Editing a minibinder against SoxA

The target is the L-cysteine S-thiosulfotransferase subunit SoxA of Hydrogenobacter thermophilus: QQENPAEEVKKQKELLLKEMGILPGDVYAEQGRDMFNKPMGNAGKSCSSCHGQDGRYLRGAYAHMPRYYKDMDAVADLDTRIKYCMEKYMGVGNVKHDLNFKSIATYVATLSNGMKMDVKLTHPKEREMYEKGRELWYARVGKMDFSCAICHDSEAGKRVFLQTVVAVKEDKVATHWPAYRFSNDQLWTMEDRIRGCFGDMRVAPPEHFHWAVVALNLYLSYKAKGGVVRVPGFIY

The starting design is a 65-residue minibinder: MEELINEIVDAYKEYLKEKGITNPDIWKEAMIVARQVLDEKEIEVEGELSFEDIVYEVVDKIEAQ

Co-folded model of the target and the binder:
């Protein structure tokens, strides 16, 4: 039943495994792997041209994201790093945050499965972005005068809109995204989930790839340090 | 590690000559060459020292020369 999201997630996961033998998130990740190995854009390069067949040289990369990237001279999360590489190095014009993009992102994240999140703040730009993410996490916004922290720190474990509010930092939920959401049949990266929280506060979310989303992602992923990456998630 | 970085730098120079590239995107070409060298040597890349970190060292050496 939809009234208990955790029980509904368990029920739907079991049903899909019994009837299909595979979860939708895993299908998208496999499609992402196939796209990772195929040339795209004007340069005739694939993601694997730089990172090896099946992302051989990207093992563990997600466990350390977001991070500072010297070629970008900026902090990037999974989504923004992939966008940069696709546009800058592969010549893909006007990269969209569509299903194909998210499938590639999901596959890249799976290359860190079983590894512990270990986001560091060793670069000044990382420390600056972290503080911006922290400020955004506690900022009160919208007509309801809510903050991310009010729901996820103070109201964790309670039900809001038929869903149990998770203790995002304590539960290290950054380790479970990207995820397939059966409630809306969509593949979501961590950026998608963060943008969704703005909507829950009745605030227009920043666009995909926006620095504010990256800042929040850095803050939350740092707090997930030591948590084991297990993606794609299967989430309500 | 320093030996691997130097090998990639040498391979990068040969790659540019072979392909006739005179105005390279250093980051892109260094990543491609690093991948090629790692493939040839069957080297595994651990999460603690990322592929990008290897490329950063390579680019630093290329620009220092």
């Amino acid at each position: 039943q939809q009234e208990n999201p955790a029980e509904e997630v368990k029920k739907q996961k079991e049903l899909l495994l019994k009837e299909m033998g595979i979860l939708p998130g895993d299908v998208y990740a496999e499609q992402g792997r196939d796209m990772f190995n195929k040339p795209m854009g004007n340069a005739g390069k694939s993601c694997s041209s730089c990172h090896g067949q099946d992302g051989r040289y990207l093992r563990g990369a997600y466990a350390h994201m977001p991070r500072y990237y010297k070629d970008m001279d900026a902090v990037a999360d999974l989504d923004t790093r992939i966008k940069y590489c696709m546009e800058k190095y592969m010549g893909v014009g006007n990269v969209k945050h569509d299903l194909n993009f998210k499938s590639i992102a999901t596959y890249v994240a799976t290359l860190s499965n079983g590894m512990k999140m270990d986001v560091k703040l060793t670069h000044p730009k990382e420390r600056e972005m972290y503080e911006k993410g922290r400020e955004l996490w506690y900022a009160r916004v919208g007509k309801m005068d809510f903050s991310c922290a009010i729901c996820h720190d103070s109201e964790a474990g309670k039900r809001v809109f038929l869903q149990t509010v998770v203790a995002v930092k304590e539960d290290k939920v950054a380790t479970h995204w990207p995820a397939y959401r059966f409630s809306n049949d969509q593949l979501w990266t961590m950026e998608d989930r963060i943008r969704g929280c703005f909507g829950d506060m009745r605030v227009a979310p920043p666009e995909h790839f926006h620095w504010a989303v990256v800042a929040l992602n850095l803050y939350l992923s740092y707090k997930a340090k030591g948590g084991v990456v297990r993606v794609p998630g299967f989430i309500y | 590690m320093e030996e691997l970085i130097n090998e990639i730098v040498d391979a990068y120079k040969e790659y540019l000559k072979e392909k006739g590239i005179t105005n390279p995107d250093i980051w892109k070409e260094a990543m491609i060459v690093a991948r090629q060298v790692l493939d040839e040597k069957e080297i595994e890349v651990e999460g603690e020292l990322s592929f990008e970190d290897i490329v950063y060292e390579v680019v630093d050496k290329i620009e220092a020369q």

The site centers on target residues S49, C50, H51 and G52, together with the rings of Y57, Y69 and Y89 and charged side chains such as K45, R56, R67, K70 and K88. The binder meets it with its second and third helices and nearby loops. All structures and binding outcomes here come from a prediction model, not from measurement. Each round edits the working design, meaning the best binder so far.

Round 1. Binder D25, in a loop, forms a salt bridge with target K88 and touches target Y89. In helix 3, F51 rests against target C50, H51 and Y57, while Y56 lies on target Y69 and K70 and hydrogen-bonds to the latter's backbone. What do D25S, F51Y and Y56E do together? Result: Computed binding goes down sharply, and the edits are dropped. The model cannot place the binder reliably. Losing a charge pair or an aromatic contact could be responsible, but this round does not separate the edits.

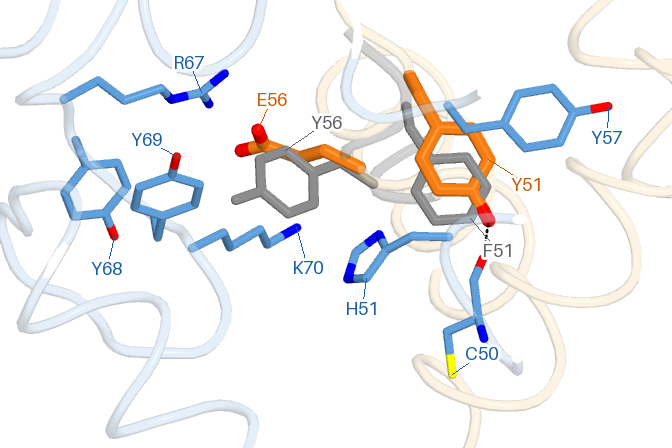
Y56E and F51Y with target C50, H51, Y57, Y69 and K70, showing old side chains in gray, new ones in orange and target residues in blue. The close-ups each come from a single predicted structure, whose polar contacts are dashed; the discussion ignores those that don't recur across predictions.

Round 2. Binder R35, in helix 2, hydrogen-bonds to the backbone of target S49 and lies along target C50, G52 and Y57. How does R35V fare? Result: The binder is far less likely to bind, by the model, so R35 stays. No dependable arrangement emerges. Valine is short and has no side-chain donor, so it probably replaces neither the packing nor the hydrogen bond.

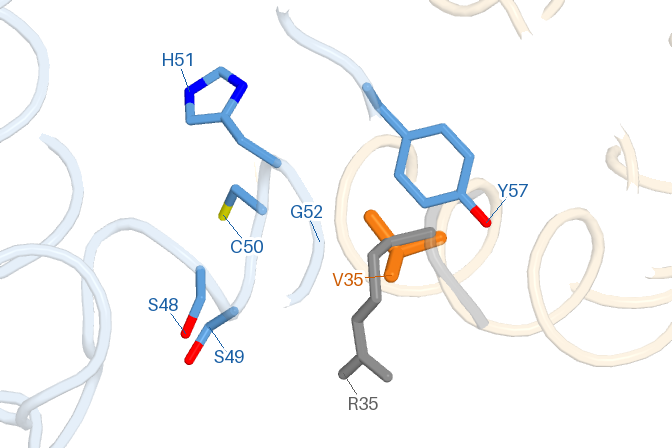
R35V with target S49, C50, G52 and Y57.

Round 3. Binder R35 and F51 both touch target C50 and Y57, whereas binder loop residue E42 only grazes target R56. What follows from R35A, E42P and F51L? Result: The predicted effect is strongly negative, and nothing is kept. The binder's position is uncertain. Shortening R35 may be enough to explain this, given round 2, though the other edits could contribute.

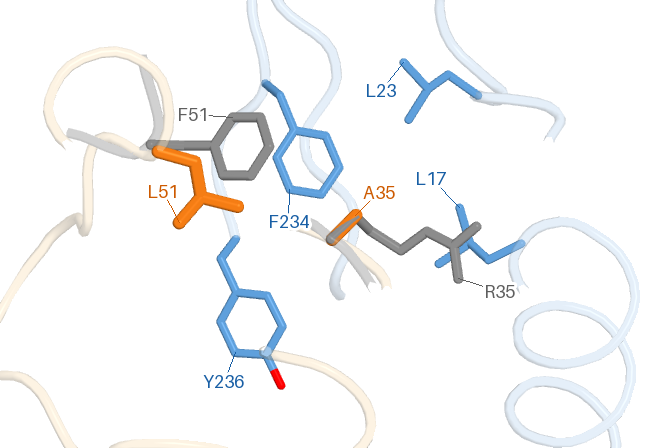
R35A and F51L, with the old binder laid onto the new pose, beside target L17, L23, F234 and Y236.

Round 4. Binder D25 pairs with target K88, and binder R35 and Y56 bond to the target backbone at S49 and K70, respectively. What happens with D25N, R35K and Y56E? Result: Predicted affinity decreases, and the working design stands. Binder N25 still touches target Y89 but has no salt bridge. Binder K35 keeps the packing on target C50, G52 and Y57 without the hydrogen bond, and binder E56 pairs with target R67 but loses its backbone bond. The loss is milder than with R35V, perhaps because lysine retains much of arginine's reach and all its charge.

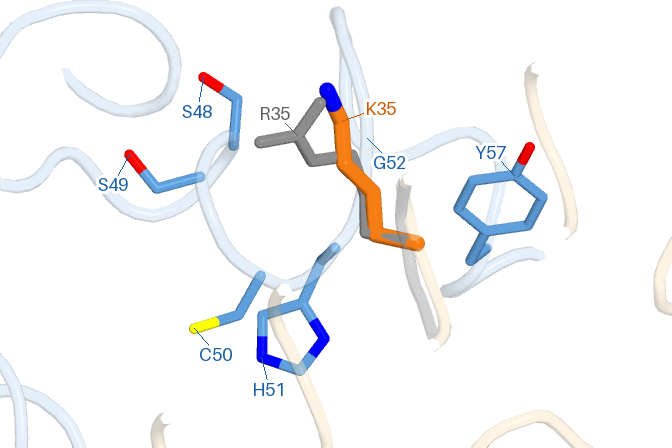
R35K with target S49, C50, G52 and Y57.

Round 5. What does D25M do alone, replacing the binder aspartate that contacts target K88 and Y89? Result: It is predicted to weaken binding greatly and is discarded. No trustworthy contacts can be read. Since the design with asparagine still docks without the salt bridge, this loop position may need a compact polar side chain as well as benefiting from the charge.

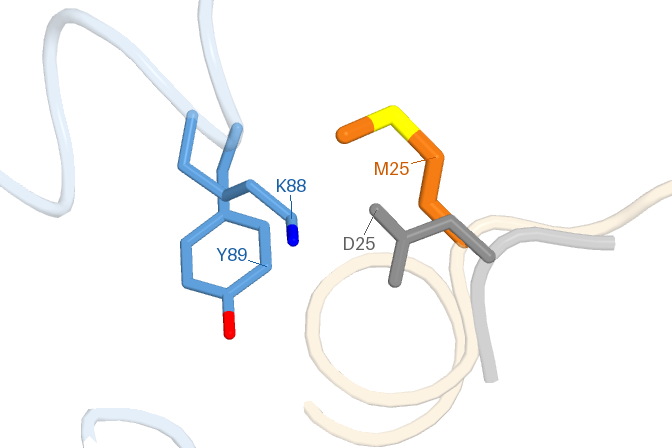
D25M with target K88 and Y89.

Round 6. R35F puts a ring where the binder's arginine spans target S49, C50, G52 and Y57. What is the effect? Result: Predicted affinity decreases steeply, and arginine is retained. The model finds no convincing fit. Bulk alone apparently cannot stand in for a long, flexible, positively charged side chain.

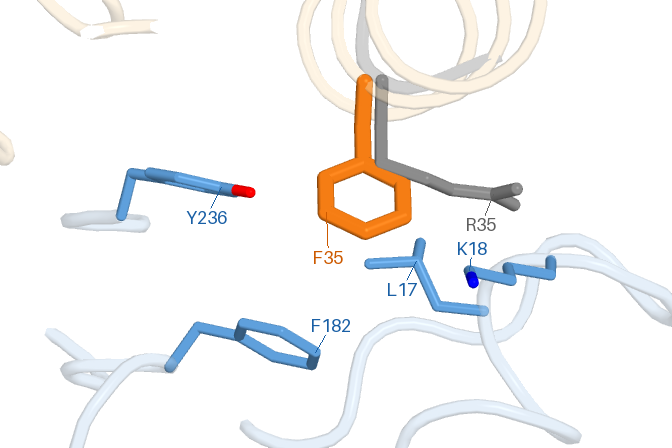
R35F, with the old binder laid onto the new pose, beside target L17, K18, F182 and Y236.

Round 7. Binder E44, in a loop, and D60, in helix 3, form salt bridges with target R56 and K70, respectively, while binder R35 bonds to target S49. How do R35N, E44N and D60V fare? Result: By the model, this variant is much less likely to bind, and it is set aside. Its placement is unresolved. Asparagine is probably too short for position 35, and removing the two acids may add to the loss.

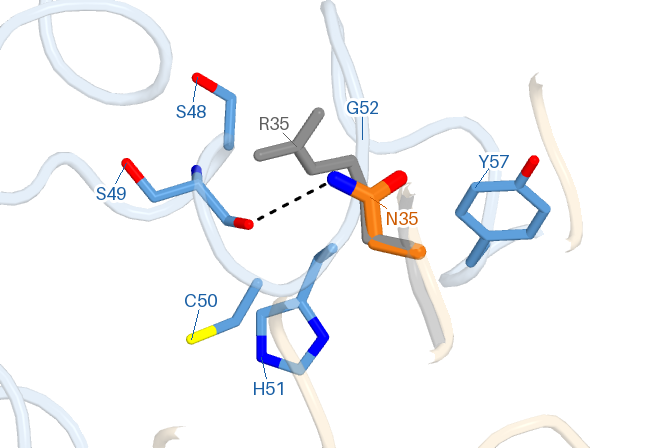
R35N with target S49, C50, G52 and Y57.

Round 8. Binder L38, in helix 2, leans on target Y57 and hydrogen-bonds to it through its own backbone. What comes of L38F? Result: Computed binding goes down, so leucine remains. Binder F38 still touches target Y57, but the hydrogen bond disappears, as does the salt bridge from binder D25 to target K88. The larger ring may shift the whole binder, at a cost that a new pairing of binder E48 with target K120 does not repay.

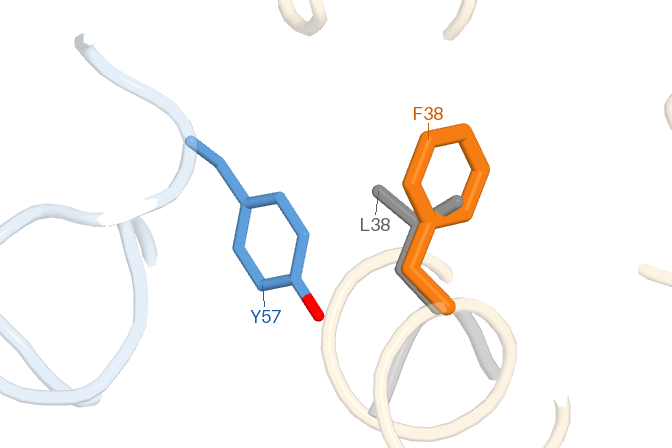
L38F with target Y57.

Round 9. Binder W27, in helix 2, covers target K70, D71 and Y89. Binder V45, in a loop, touches target Y57, and binder E52, in helix 3, touches target Y69. What do W27A, V45I and E52Y bring? Result: They are predicted to weaken binding severely, and none is carried forward. The modelled complex is too uncertain to interpret. Stripping the ring from position 27 is one plausible cause, but it is not tested alone.

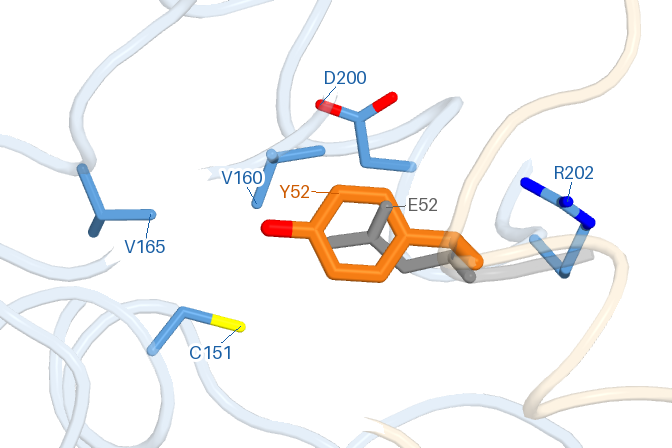
E52Y, with the old binder laid onto the new pose, beside target C151, V160, V165, D200 and R202.

Round 10. Binder M31, in helix 2, sits against target C50 and Y89, binder L38 meets target Y57, and binder E42 brushes target R56. What about M31R, L38E and E42I? Result: Computed binding goes far down, leaving the working design unchanged. The binder has no well-defined position. Placing charges at two nonpolar packing positions is a likely cause, though their shares are unknown.

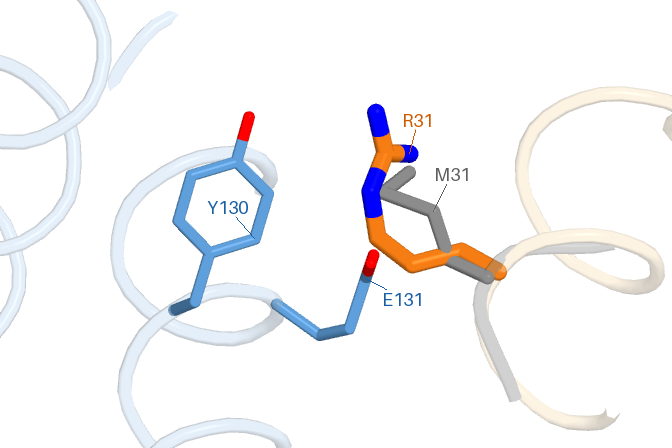
M31R, with the old binder laid onto the new pose, beside target Y130 and E131.

Round 11. W27Y changes the binder ring that lies on target K70, D71 and Y89. What is the outcome? Result: Predicted affinity increases, and W27Y enters the working design. Binder Y27 keeps target D71 and Y89 but leaves K70, and binder Y56 gains contact with target D71. The smaller ring may preserve the useful packing while letting its neighbors settle closer.

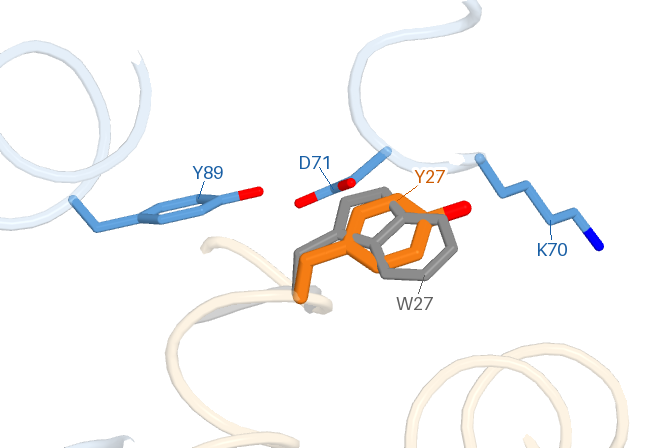
W27Y with target K70, D71 and Y89.

Round 12. In the working design, binder E52 touches target Y69 and forms a salt bridge with target R81. How does E52M fare? Result: The predicted effect is positive, and the edit is kept. Binder M52 hardly reaches target R81, so its own contacts do not explain the gain. Elsewhere, binder E48 gains packing on target L58 and a backbone-to-backbone hydrogen bond with target R59, and binder I32 reaches target C50. Other contacts lapse, including binder E44 with target R56 and binder F51 with target C50. The benefit may come from this reseating.

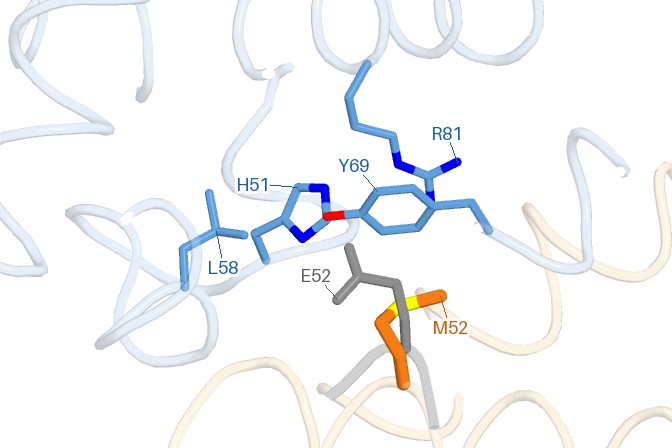
E52M with target H51, L58, Y69 and R81.

Round 13. Binder K28, in helix 2, rests on target Y89, and binder L38 and F51 both rest on target Y57. What happens with K28S, L38I and F51Y? Result: The binder is slightly more likely to bind, by the model, and all three edits join the working design. Each position keeps its packing. Binder S28 adds a hydrogen bond to target K45, which also pairs with binder E29, and binder Y51 bonds to the backbone of target C50. Removing a positive charge near that lysine may help, as may the added hydroxyl on the ring, but no single edit can be credited. That F51Y is tolerated here suggests it is not the main problem in round 1.

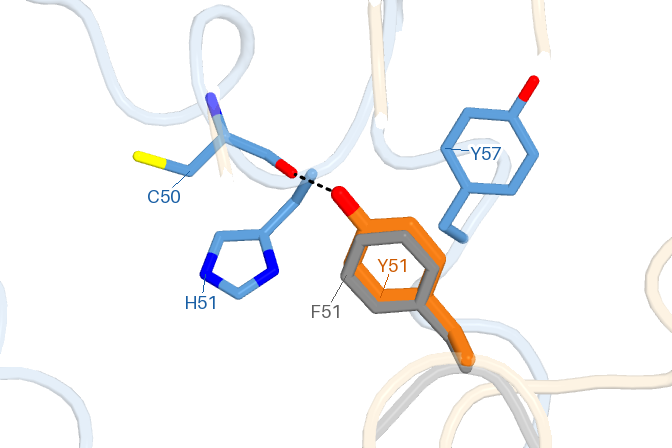
F51Y with target C50, H51 and Y57.

Round 14. Binder D39, in helix 2, both touches target Y57 and hydrogen-bonds to it. What does D39W do? Result: It is predicted to weaken binding, so D39 stays. Binder W39 lies on target R56 instead, binder I32 and R35 lose contact with target C50, and binder E46 loses a backbone bond to target R59. The bulky ring seems to give up a polar contact and disturb the seating of helix 2.

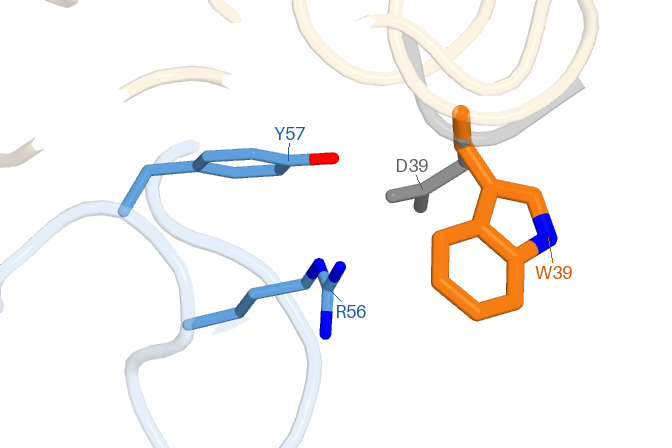
D39W with target R56 and Y57.

The best design overall comes from round 13 and carries W27Y, K28S, L38I, F51Y and E52M. Its predicted affinity is far above that of the start, and the model is confident of its interface.

Final sequence: MEELINEIVDAYKEYLKEKGITNPDIYSEAMIVARQVIDEKEIEVEGELSYMDIVYEVVDKIEAQ

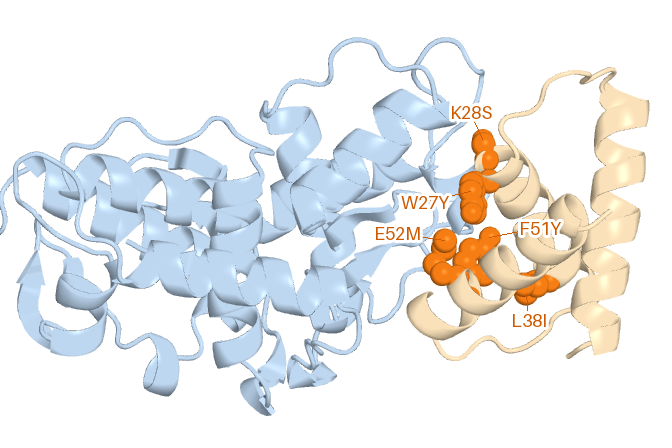
The whole final complex, with the target pale blue, the binder pale orange and the side chains that differ from the start as orange spheres.

The predictions favor a binder anchored by R35, whose long side chain lies across target C50, G52 and Y57 and bonds to the backbone of target S49, and by D25, a compact acid paired with target K88. Against target Y89 they favor tyrosine over tryptophan at binder position 27, with nonpolar M31 alongside. Against target Y57 they favor an aliphatic residue at 38, a small hydrogen-bonding acid at 39 and a ring at 51. Methionine is preferred to glutamate at 52, probably indirectly. Binder S28 and E29 engage target K45, and binder Y56 and D60 hold target K70, though none of these is tested alone. The predictions argue against replacing R35, putting a long nonpolar residue at 25, or adding large rings at 38 or 39. On the weaker evidence of combined edits, they also discourage charges at 31 and 38 and removing the ring at 27.